Mutating a minibinder against V-type ATP synthase subunit F

The target is V-type ATP synthase subunit F from Candidatus Nanohaloarchaea.

Target sequence: MRSIATLGTKDFNLGFKLAGVDKTYTDTSEFEQILDEGRHGILVVQGDTYQELPGRLRERADSSAEPVVVPLSEEAESERLDRKIKQAIGTDITE

Starting binder sequence: SYSPEERFRRLVGDLRRLYRAYEAGDEDEIERIAEEYARGGDPNKDFILDAAAFLIEKLRRRR

Folding the sequences together gives this model.
């Protein structure tokens, strides 16, 4: 079974470390190497960190199958939920 | 209510379940996990539902 890893601030990572996540990262400069090495099954990325990535790297993250990159933040979760609502009803309410 | 450590332990466990289903291409299992959360009061509900939707989207793009 391939591992779960996280990328975010020390505080973001701490909860996952206590929960038994094998590896955490704090430096976004490592992001491309993490994707290239393919050591993890899932990489959970703090939402603010994910939004700060250059568009090229976000595209790589979106297409990555190993690791699967899962962005997580209240803001990102809200936007994804709103996007699903838009897709269901065809109205753009979050411009 | 859950302690902070217990909350994250449950979250990691559920992410592992989602990942196993994703790795197997088992979209139905991802949906079942999401439905378990939709019915419950787990504090990680919104996160797990979001992750499940994201993984289903990725599976569909791979087809």
């Amino acid at each position: 079974m391939r591992s779960i890893a996280t990328l975010g601030t020390k505080d973001f990572n701490l909860g996952f470390k206590l929960a038994g996540v094998d590896k955490t990262y704090t430096d976004t400069s490592e992001f491309e190497q993490i994707l290239d090495e393919g050591r993890h099954g899932i990489l959970v990325v703090q939402g603010d960190t994910y939004q700060e990535l250059p568009g090229r790297l976000r595209e790589r993250a979106d297409s990555s199958a190993e690791p699967v990159v899962v962005p997580l933040s209240e803001e990102a979760e809200s936007e994804r939920l709103d996007r699903k609502i838009k897709q269901a009803i065809g109205t753009d309410i979050t411009e | 209510s859950y302690s902070p450590e217990e909350r994250f332990r449950r979250l990691v466990g559920d992410l592992r379940r989602l990942y196993r289903a994703y790795e197997a291409g088992d979209e139905d299992e991802i949906e079942r996990i999401a439905e378990e959360y939709a019915r419950g009061g787990d504090p990680n509900k919104d996160f797990i539902l979001d992750a499940a939707a994201f993984l289903i989207e990725k599976l569909r793009r791979r087809r």

All structures and binding outcomes here are predictions from modeled complexes of target and binder, not measurements.

The first trial is D50L, in the binder's third helix, and it makes the predicted interaction stronger than that of the starting design. The starting binder has no reliable placement on the target, whereas Leu50 settles against the target's Val70 and Leu81. A charged aspartate is costly to bury among such nonpolar groups, which probably explains the preference for leucine. This variant becomes the template, the best design so far, on which the next mutation is made.

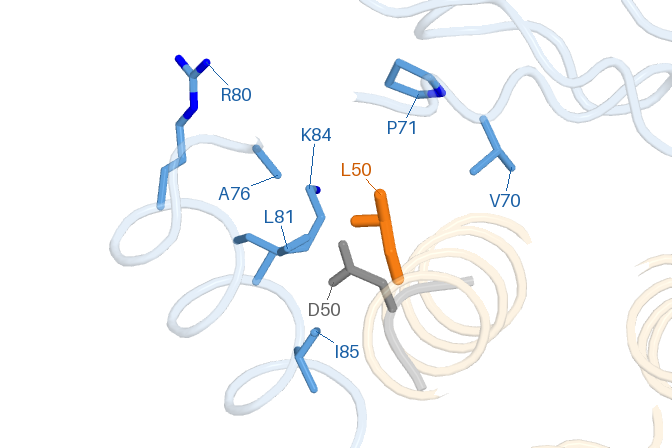
D50L, with the old side chain in gray, the new one in orange, and target residues including Val70, Pro71 and Leu81 in blue. In every panel, a dashed line is a polar contact in that particular model; the discussion ignores those that don't recur across predictions.

Carrying N44F, in a loop, the binder is predicted to attach far more firmly. Asn44 has no consistent partner, but Phe44 rests on the target's Leu72, plausibly extending the buried hydrophobic surface. Nearby contacts shift too: the target's Pro71 now meets the binder's Phe47 and Leu50 instead of its Phe54. N44F joins the template.

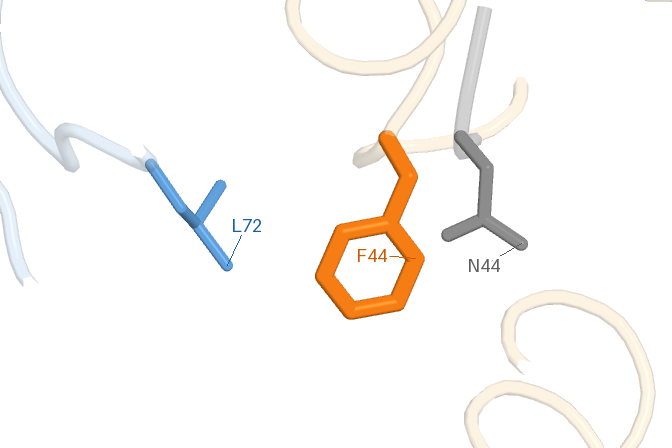
N44F beside the target's Leu72.

In the modeled complex, the R16I variant, altered in the first helix, binds far less favorably than the template. Arg16 donates a hydrogen bond to the backbone of the target's Gly20, while Ile16 only leans on the target's Ile4. This site seems to need a side chain capable of hydrogen bonding, and the template keeps arginine.

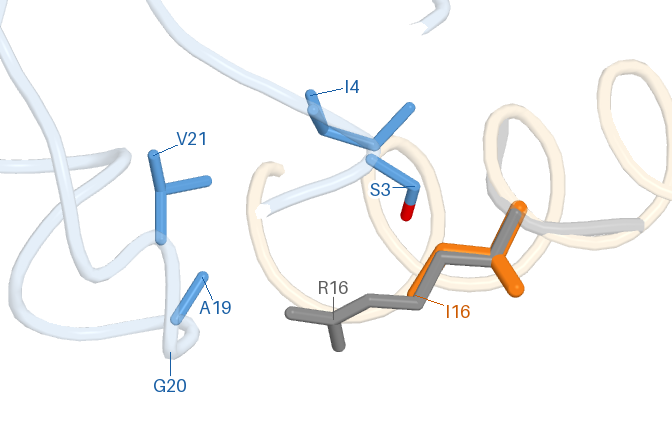
R16I with target residues Ser3, Ile4 and Ala19 through Val21.

With F8I in the first helix, the target is expected to be engaged less well than by the template. Ile8 keeps the phenylalanine's contacts with the target's Gly15 and Phe16 and adds Ala19, but the binder's Ala38 and Phe54 lose the target's Ile93 and Lys84, respectively. Isoleucine branches right next to the backbone, a shape that may fit awkwardly here. The mutation is dropped.

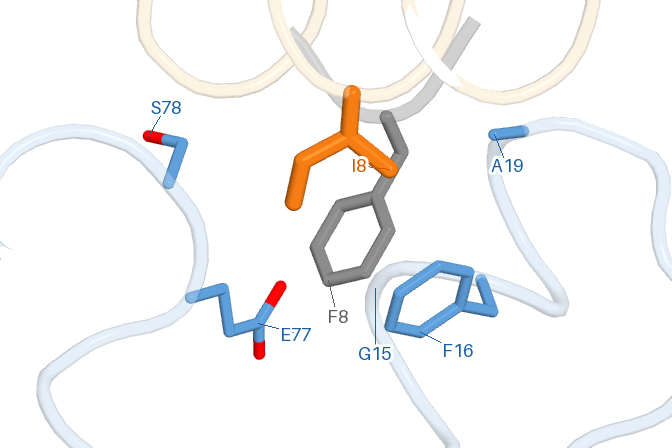
F8I near the target's Gly15, Phe16 and Ala19.

Relative to the template, K58R in the third helix strengthens the predicted interaction. Lys58 forms hydrogen bonds to the target backbone at Asp62 and Ser64. Arg58 retains these, adds a bond to the Ala61 backbone and lies against the target's Val68, while the binder's Arg61 reaches the backbone of the target's Asp62. Arginine's broad guanidinium group probably suits this cluster of carbonyl oxygens better than lysine's compact amine. K58R is carried forward.

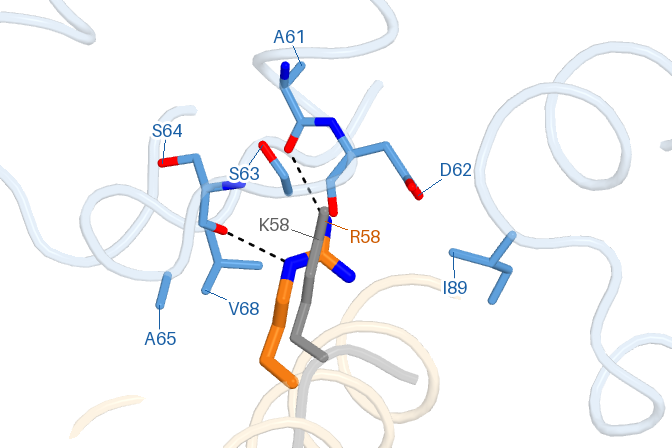
K58R with the target's Ala61 through Ala65 and Val68.

Carrying F47I, also in the third helix, the binder is expected to attach far less firmly. Phe47 spans the target's Val44, Val70, Pro71 and Leu72, and with isoleucine the binder can no longer be placed with confidence. The large, flat ring appears to be an anchor that a smaller hydrophobic group cannot replace, and it stays in the template.

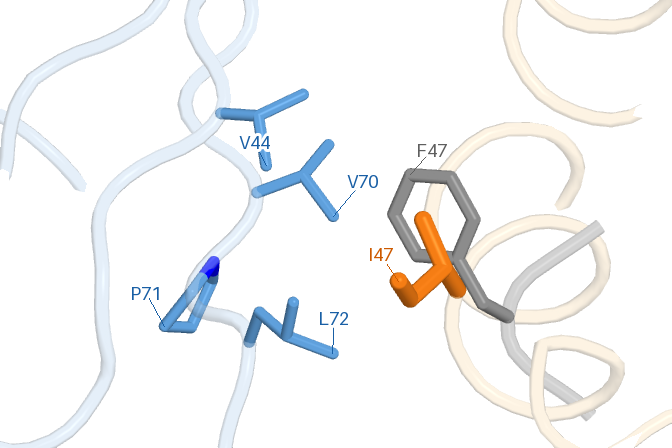
F47I among the target's Val44, Val70, Pro71 and Leu72.

The Y22S variant, changed in the first helix, is computed to bind far less favorably than the template. Tyr22 both hydrogen-bonds to the backbone of the target's Ala65 and covers its Val68, while the serine variant has no dependable binding arrangement. Serine also carries a hydroxyl, but presumably lacks the reach and bulk for either job. Tyrosine is retained.

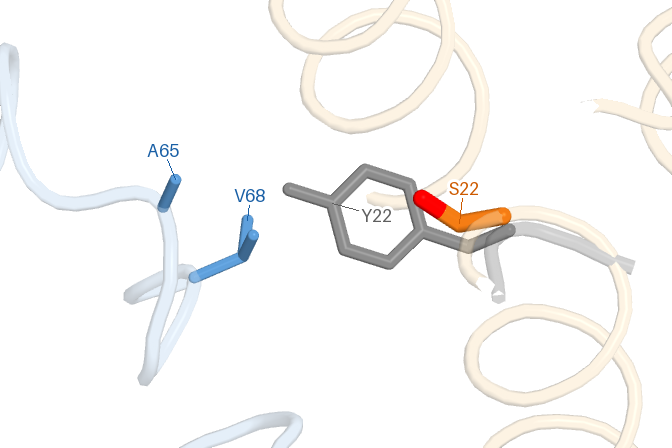
Y22S laid onto the earlier design's pose, with the target's Ala65 and Val68.

With R16H in place, the target is predicted to be engaged about as well as by the template. Both side chains touch the target's Ile4, and histidine trades the hydrogen bond to the target's Gly20 backbone for one to its Ser3. Read alongside R16I, this suggests that having a hydrogen bond matters more than its exact partner. With no clear gain, the template keeps Arg16.

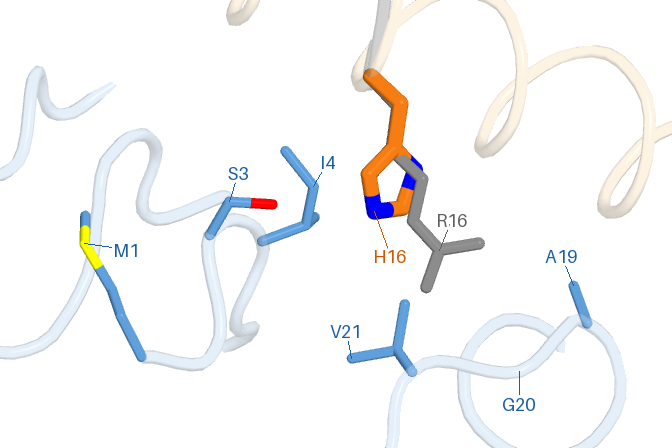
R16H near the target's Ser3, Ile4 and Gly20.

Y19S, in the first helix, makes the modeled interaction much weaker than the template's. Tyr19 lies across the target's Ser3, Gly41 and Ile42, a surface that serine only grazes. The binder's Arg16 gains a salt bridge to the target's Asp22, but this apparently cannot repay the lost packing. The mutation is set aside.

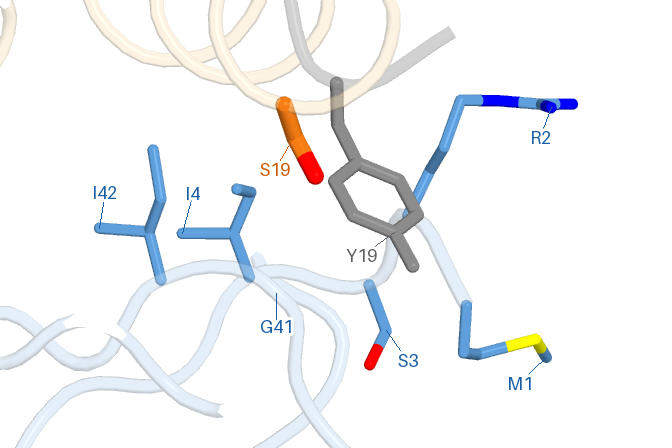
Y19S with target residues including Ser3, Gly41 and Ile42.

Carrying L50F, the binder is predicted to hold the target far less firmly. Leu50 fits against the target's Val70, Pro71 and Ile85, whereas Phe50 meets Glu77, Leu81 and Ile85. The binder's Asp46 also comes close to the like-charged Glu77, and its Leu55 leaves the target's Ile42, although its Ala53 gains the target's Ile89. The ring may be too bulky for the space leucine occupies. Leu50 stays.

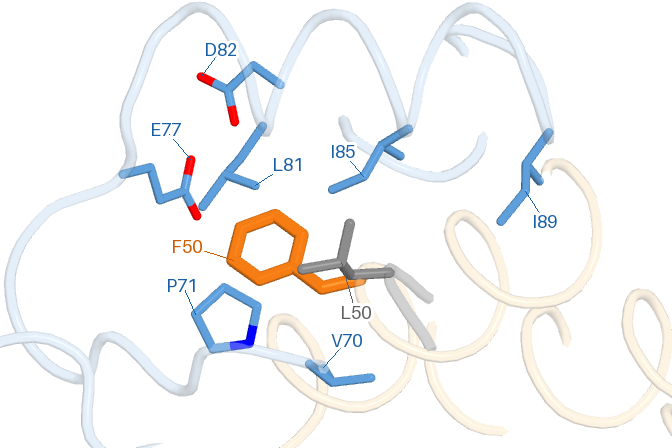
L50F among the target's Val70, Pro71, Glu77, Leu81 and Ile85.

In the computed complex, the first-helix variant L11I binds far less favorably than the template. Leu11 touches the target's Phe16, but Ile11 finds no lasting partner, and new contacts along the binder's third helix do not compensate. Since the two side chains are isomers, the likely cause is shape: moving the branch toward the backbone changes what the tip can reach. Leucine is kept.

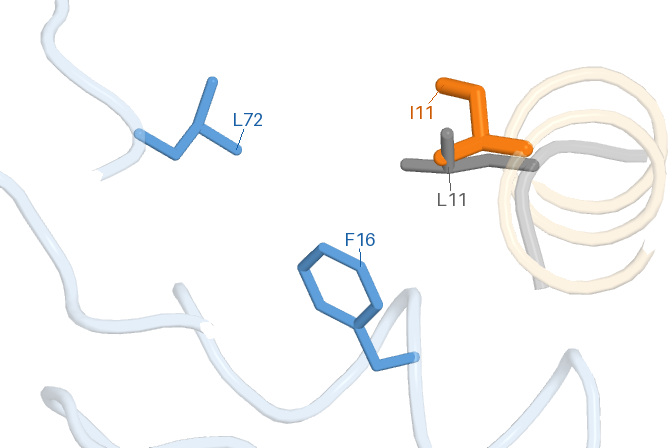
L11I with the target's Phe16 and Leu72.

With F8M in place, predicted engagement of the target is better than the template's. Met8 keeps the target's Gly15 and Phe16 and adds Ala19, while the binder's Leu55 loses the target's Ile42. Isoleucine reaches the same residues yet fares worse, so these contacts alone do not explain the gain. A flexible, unbranched chain may simply follow this surface with less strain. F8M enters the template.

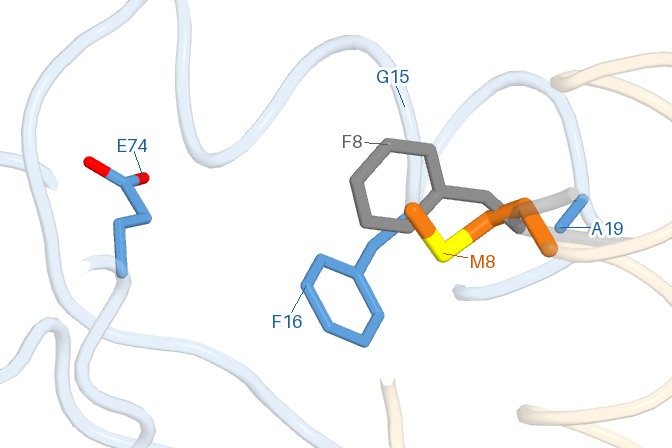
F8M beside the target's Gly15, Phe16 and Ala19.

Relative to this template, R58E weakens the predicted interaction. Glutamate cannot donate arginine's hydrogen bonds to the target backbone at Ala61, Asp62 and Ser64, and instead rests against Ala65. Its negative charge probably suits the carbonyl oxygens poorly as well. A new salt bridge between the binder's Glu57 and the target's Lys84 may soften the loss, but Arg58 stays.

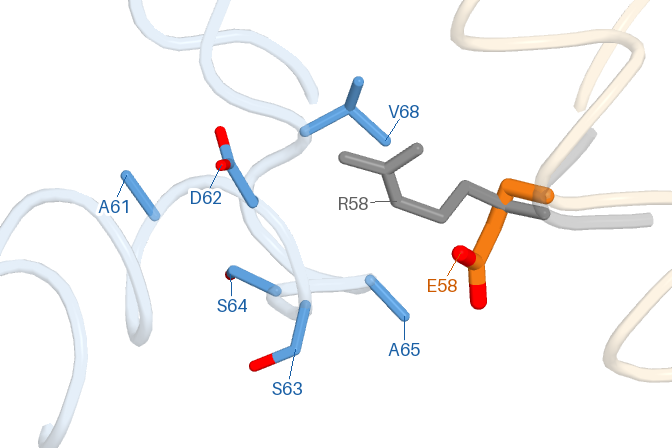
R58E with the target's Ala61 through Ala65 and Val68.

Carrying R58Y, the binder is expected to attach far less firmly. Tyr58 keeps hydrogen bonds to the target backbone at Asp62 and Ser64, loses the one at Ala61, and presses against Ser63, Ser64, Ala65 and Val68. These contacts do not readily explain so large a drop, though the site may prefer a flexible, positive side chain to a rigid ring. The template is unchanged.

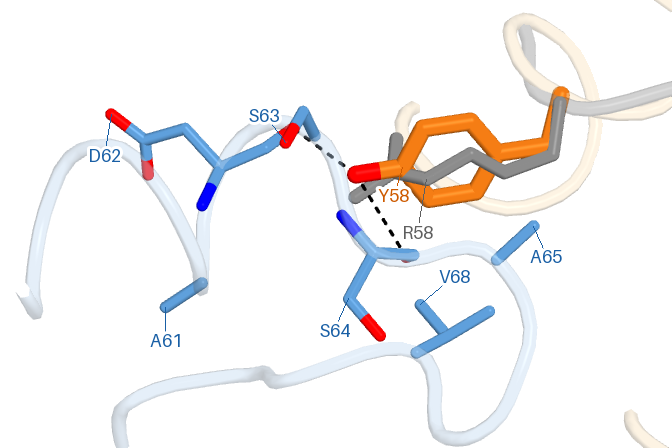
R58Y near the target's Asp62, Ser63, Ser64, Ala65 and Val68.

The F47L variant is modeled as binding far less favorably than the template. Leu47 still reaches the target's Val44, Val70 and Leu72 but misses Pro71, and the binder's Tyr22 slips off the target's Val68. Both leucine and isoleucine fall well short here, which suggests that the ring's size and shape matter beyond its hydrophobicity. Phe47 is retained.

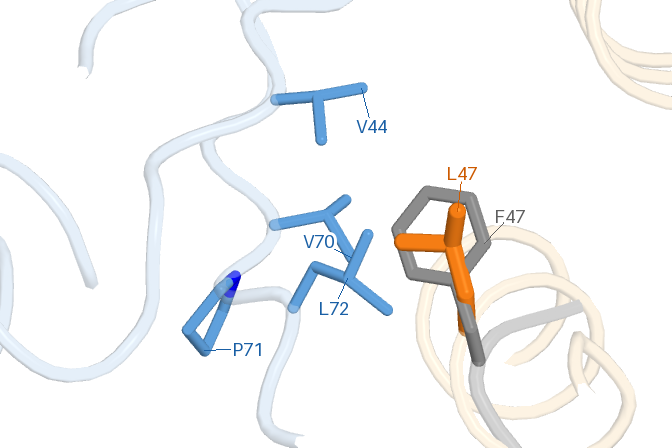
F47L among the target's Val44, Val70, Pro71 and Leu72.

With L15T in the first helix, the target is predicted to be engaged far worse than by the template. Thr15 keeps leucine's contact with the target's Ile4 and adds Ile42, while the binder's Phe47 loses the target's Pro71. Threonine brings a hydroxyl into nonpolar surroundings and is less suited to helices, either of which could outweigh the added contact. The mutation is discarded.

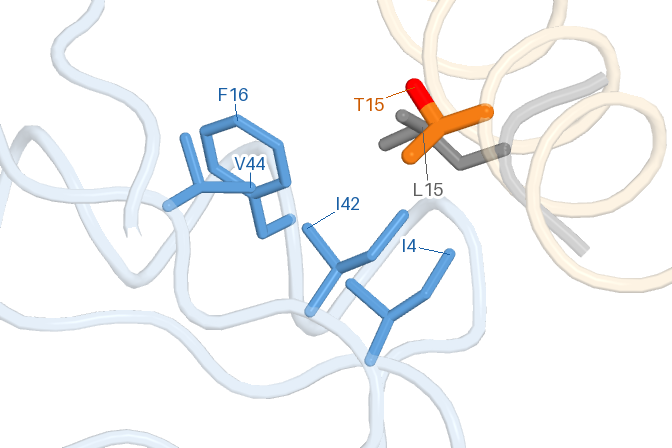
L15T with the target's Ile4, Phe16, Ile42 and Val44.

F44N, which restores the starting loop residue, makes the computed interaction far weaker than the template's. Contact with the target's Leu72 disappears, and the target's Pro71 passes from the binder's Phe47 and Leu50 back to its Phe54. This mirrors N44F and supports the idea that Phe44 helps seat its neighbors as well as covering Leu72. Phenylalanine stays.

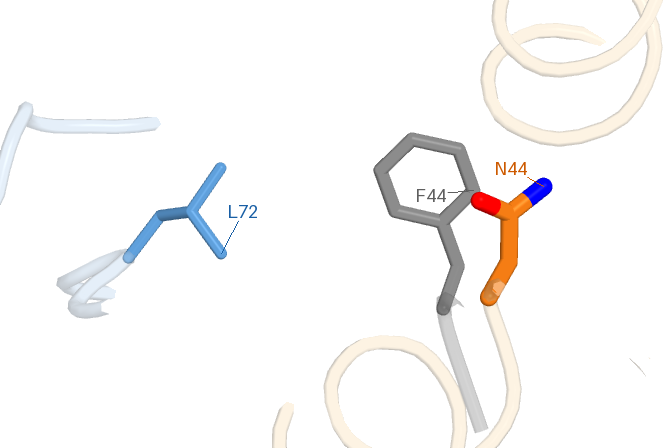
F44N beside the target's Leu72.

Carrying E57F, in the third helix, the binder is predicted to attach far less firmly. Glu57 has no persistent contact with the target in the template, yet the variant cannot be positioned reliably, so the contacts offer no explanation. An exposed aromatic ring might encourage competing arrangements, but that is conjecture. Glutamate is kept.

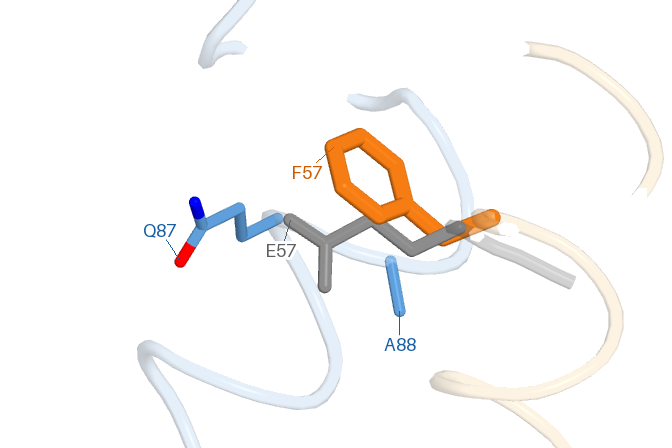
E57F with the target's Gln87 and Ala88.

The best design overall carries F8M/N44F/D50L/K58R. It has a confidently modeled interface and is predicted to bind far better than the starting design.

Final binder sequence: SYSPEERMRRLVGDLRRLYRAYEAGDEDEIERIAEEYARGGDPFKDFILLAAAFLIERLRRRR

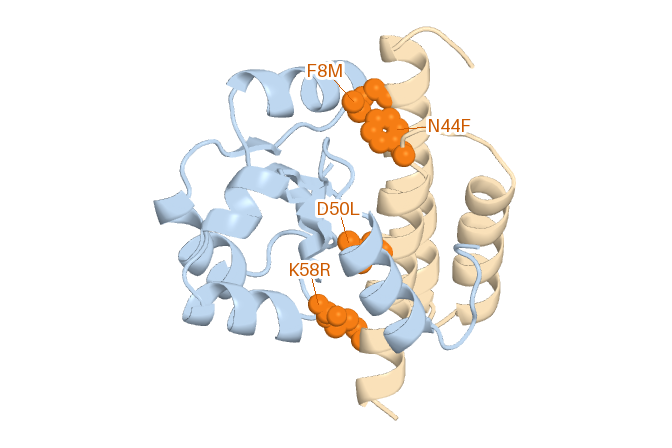
The final complex, with the target in pale blue, the binder in pale orange, and the F8M/N44F/D50L/K58R side chains as orange spheres.

Against this target, the predictions favor closely fitted hydrophobic side chains supported by hydrogen bonds to the target's backbone. The target's Val44, Val70, Pro71 and Leu72 are best covered by phenylalanines at binder positions 44 and 47, with leucine at 50 bridging to the target's Leu81 and Ile85. Along the binder's first helix, flexible Met8 and the leucines at 11 and 15 suit the surface around the target's Phe16 and Ile4, while positions 19 and 22 favor the reach of tyrosine. Binder position 16 favors a hydrogen-bonding residue, arginine or histidine, and position 58 favors arginine facing the target backbone from Ala61 to Ser64.

The predictions disfavor shrinking the binder's aromatic residues at 19, 22, 44 and 47, placing side chains that branch next to the backbone at 8, 11, 15 or 16, and using aspartate or a bulky ring at 50. They also disfavor glutamate or tyrosine at 58 and phenylalanine at 57. Touching more of the target is not enough to improve predicted binding unless shape and polarity also suit the site.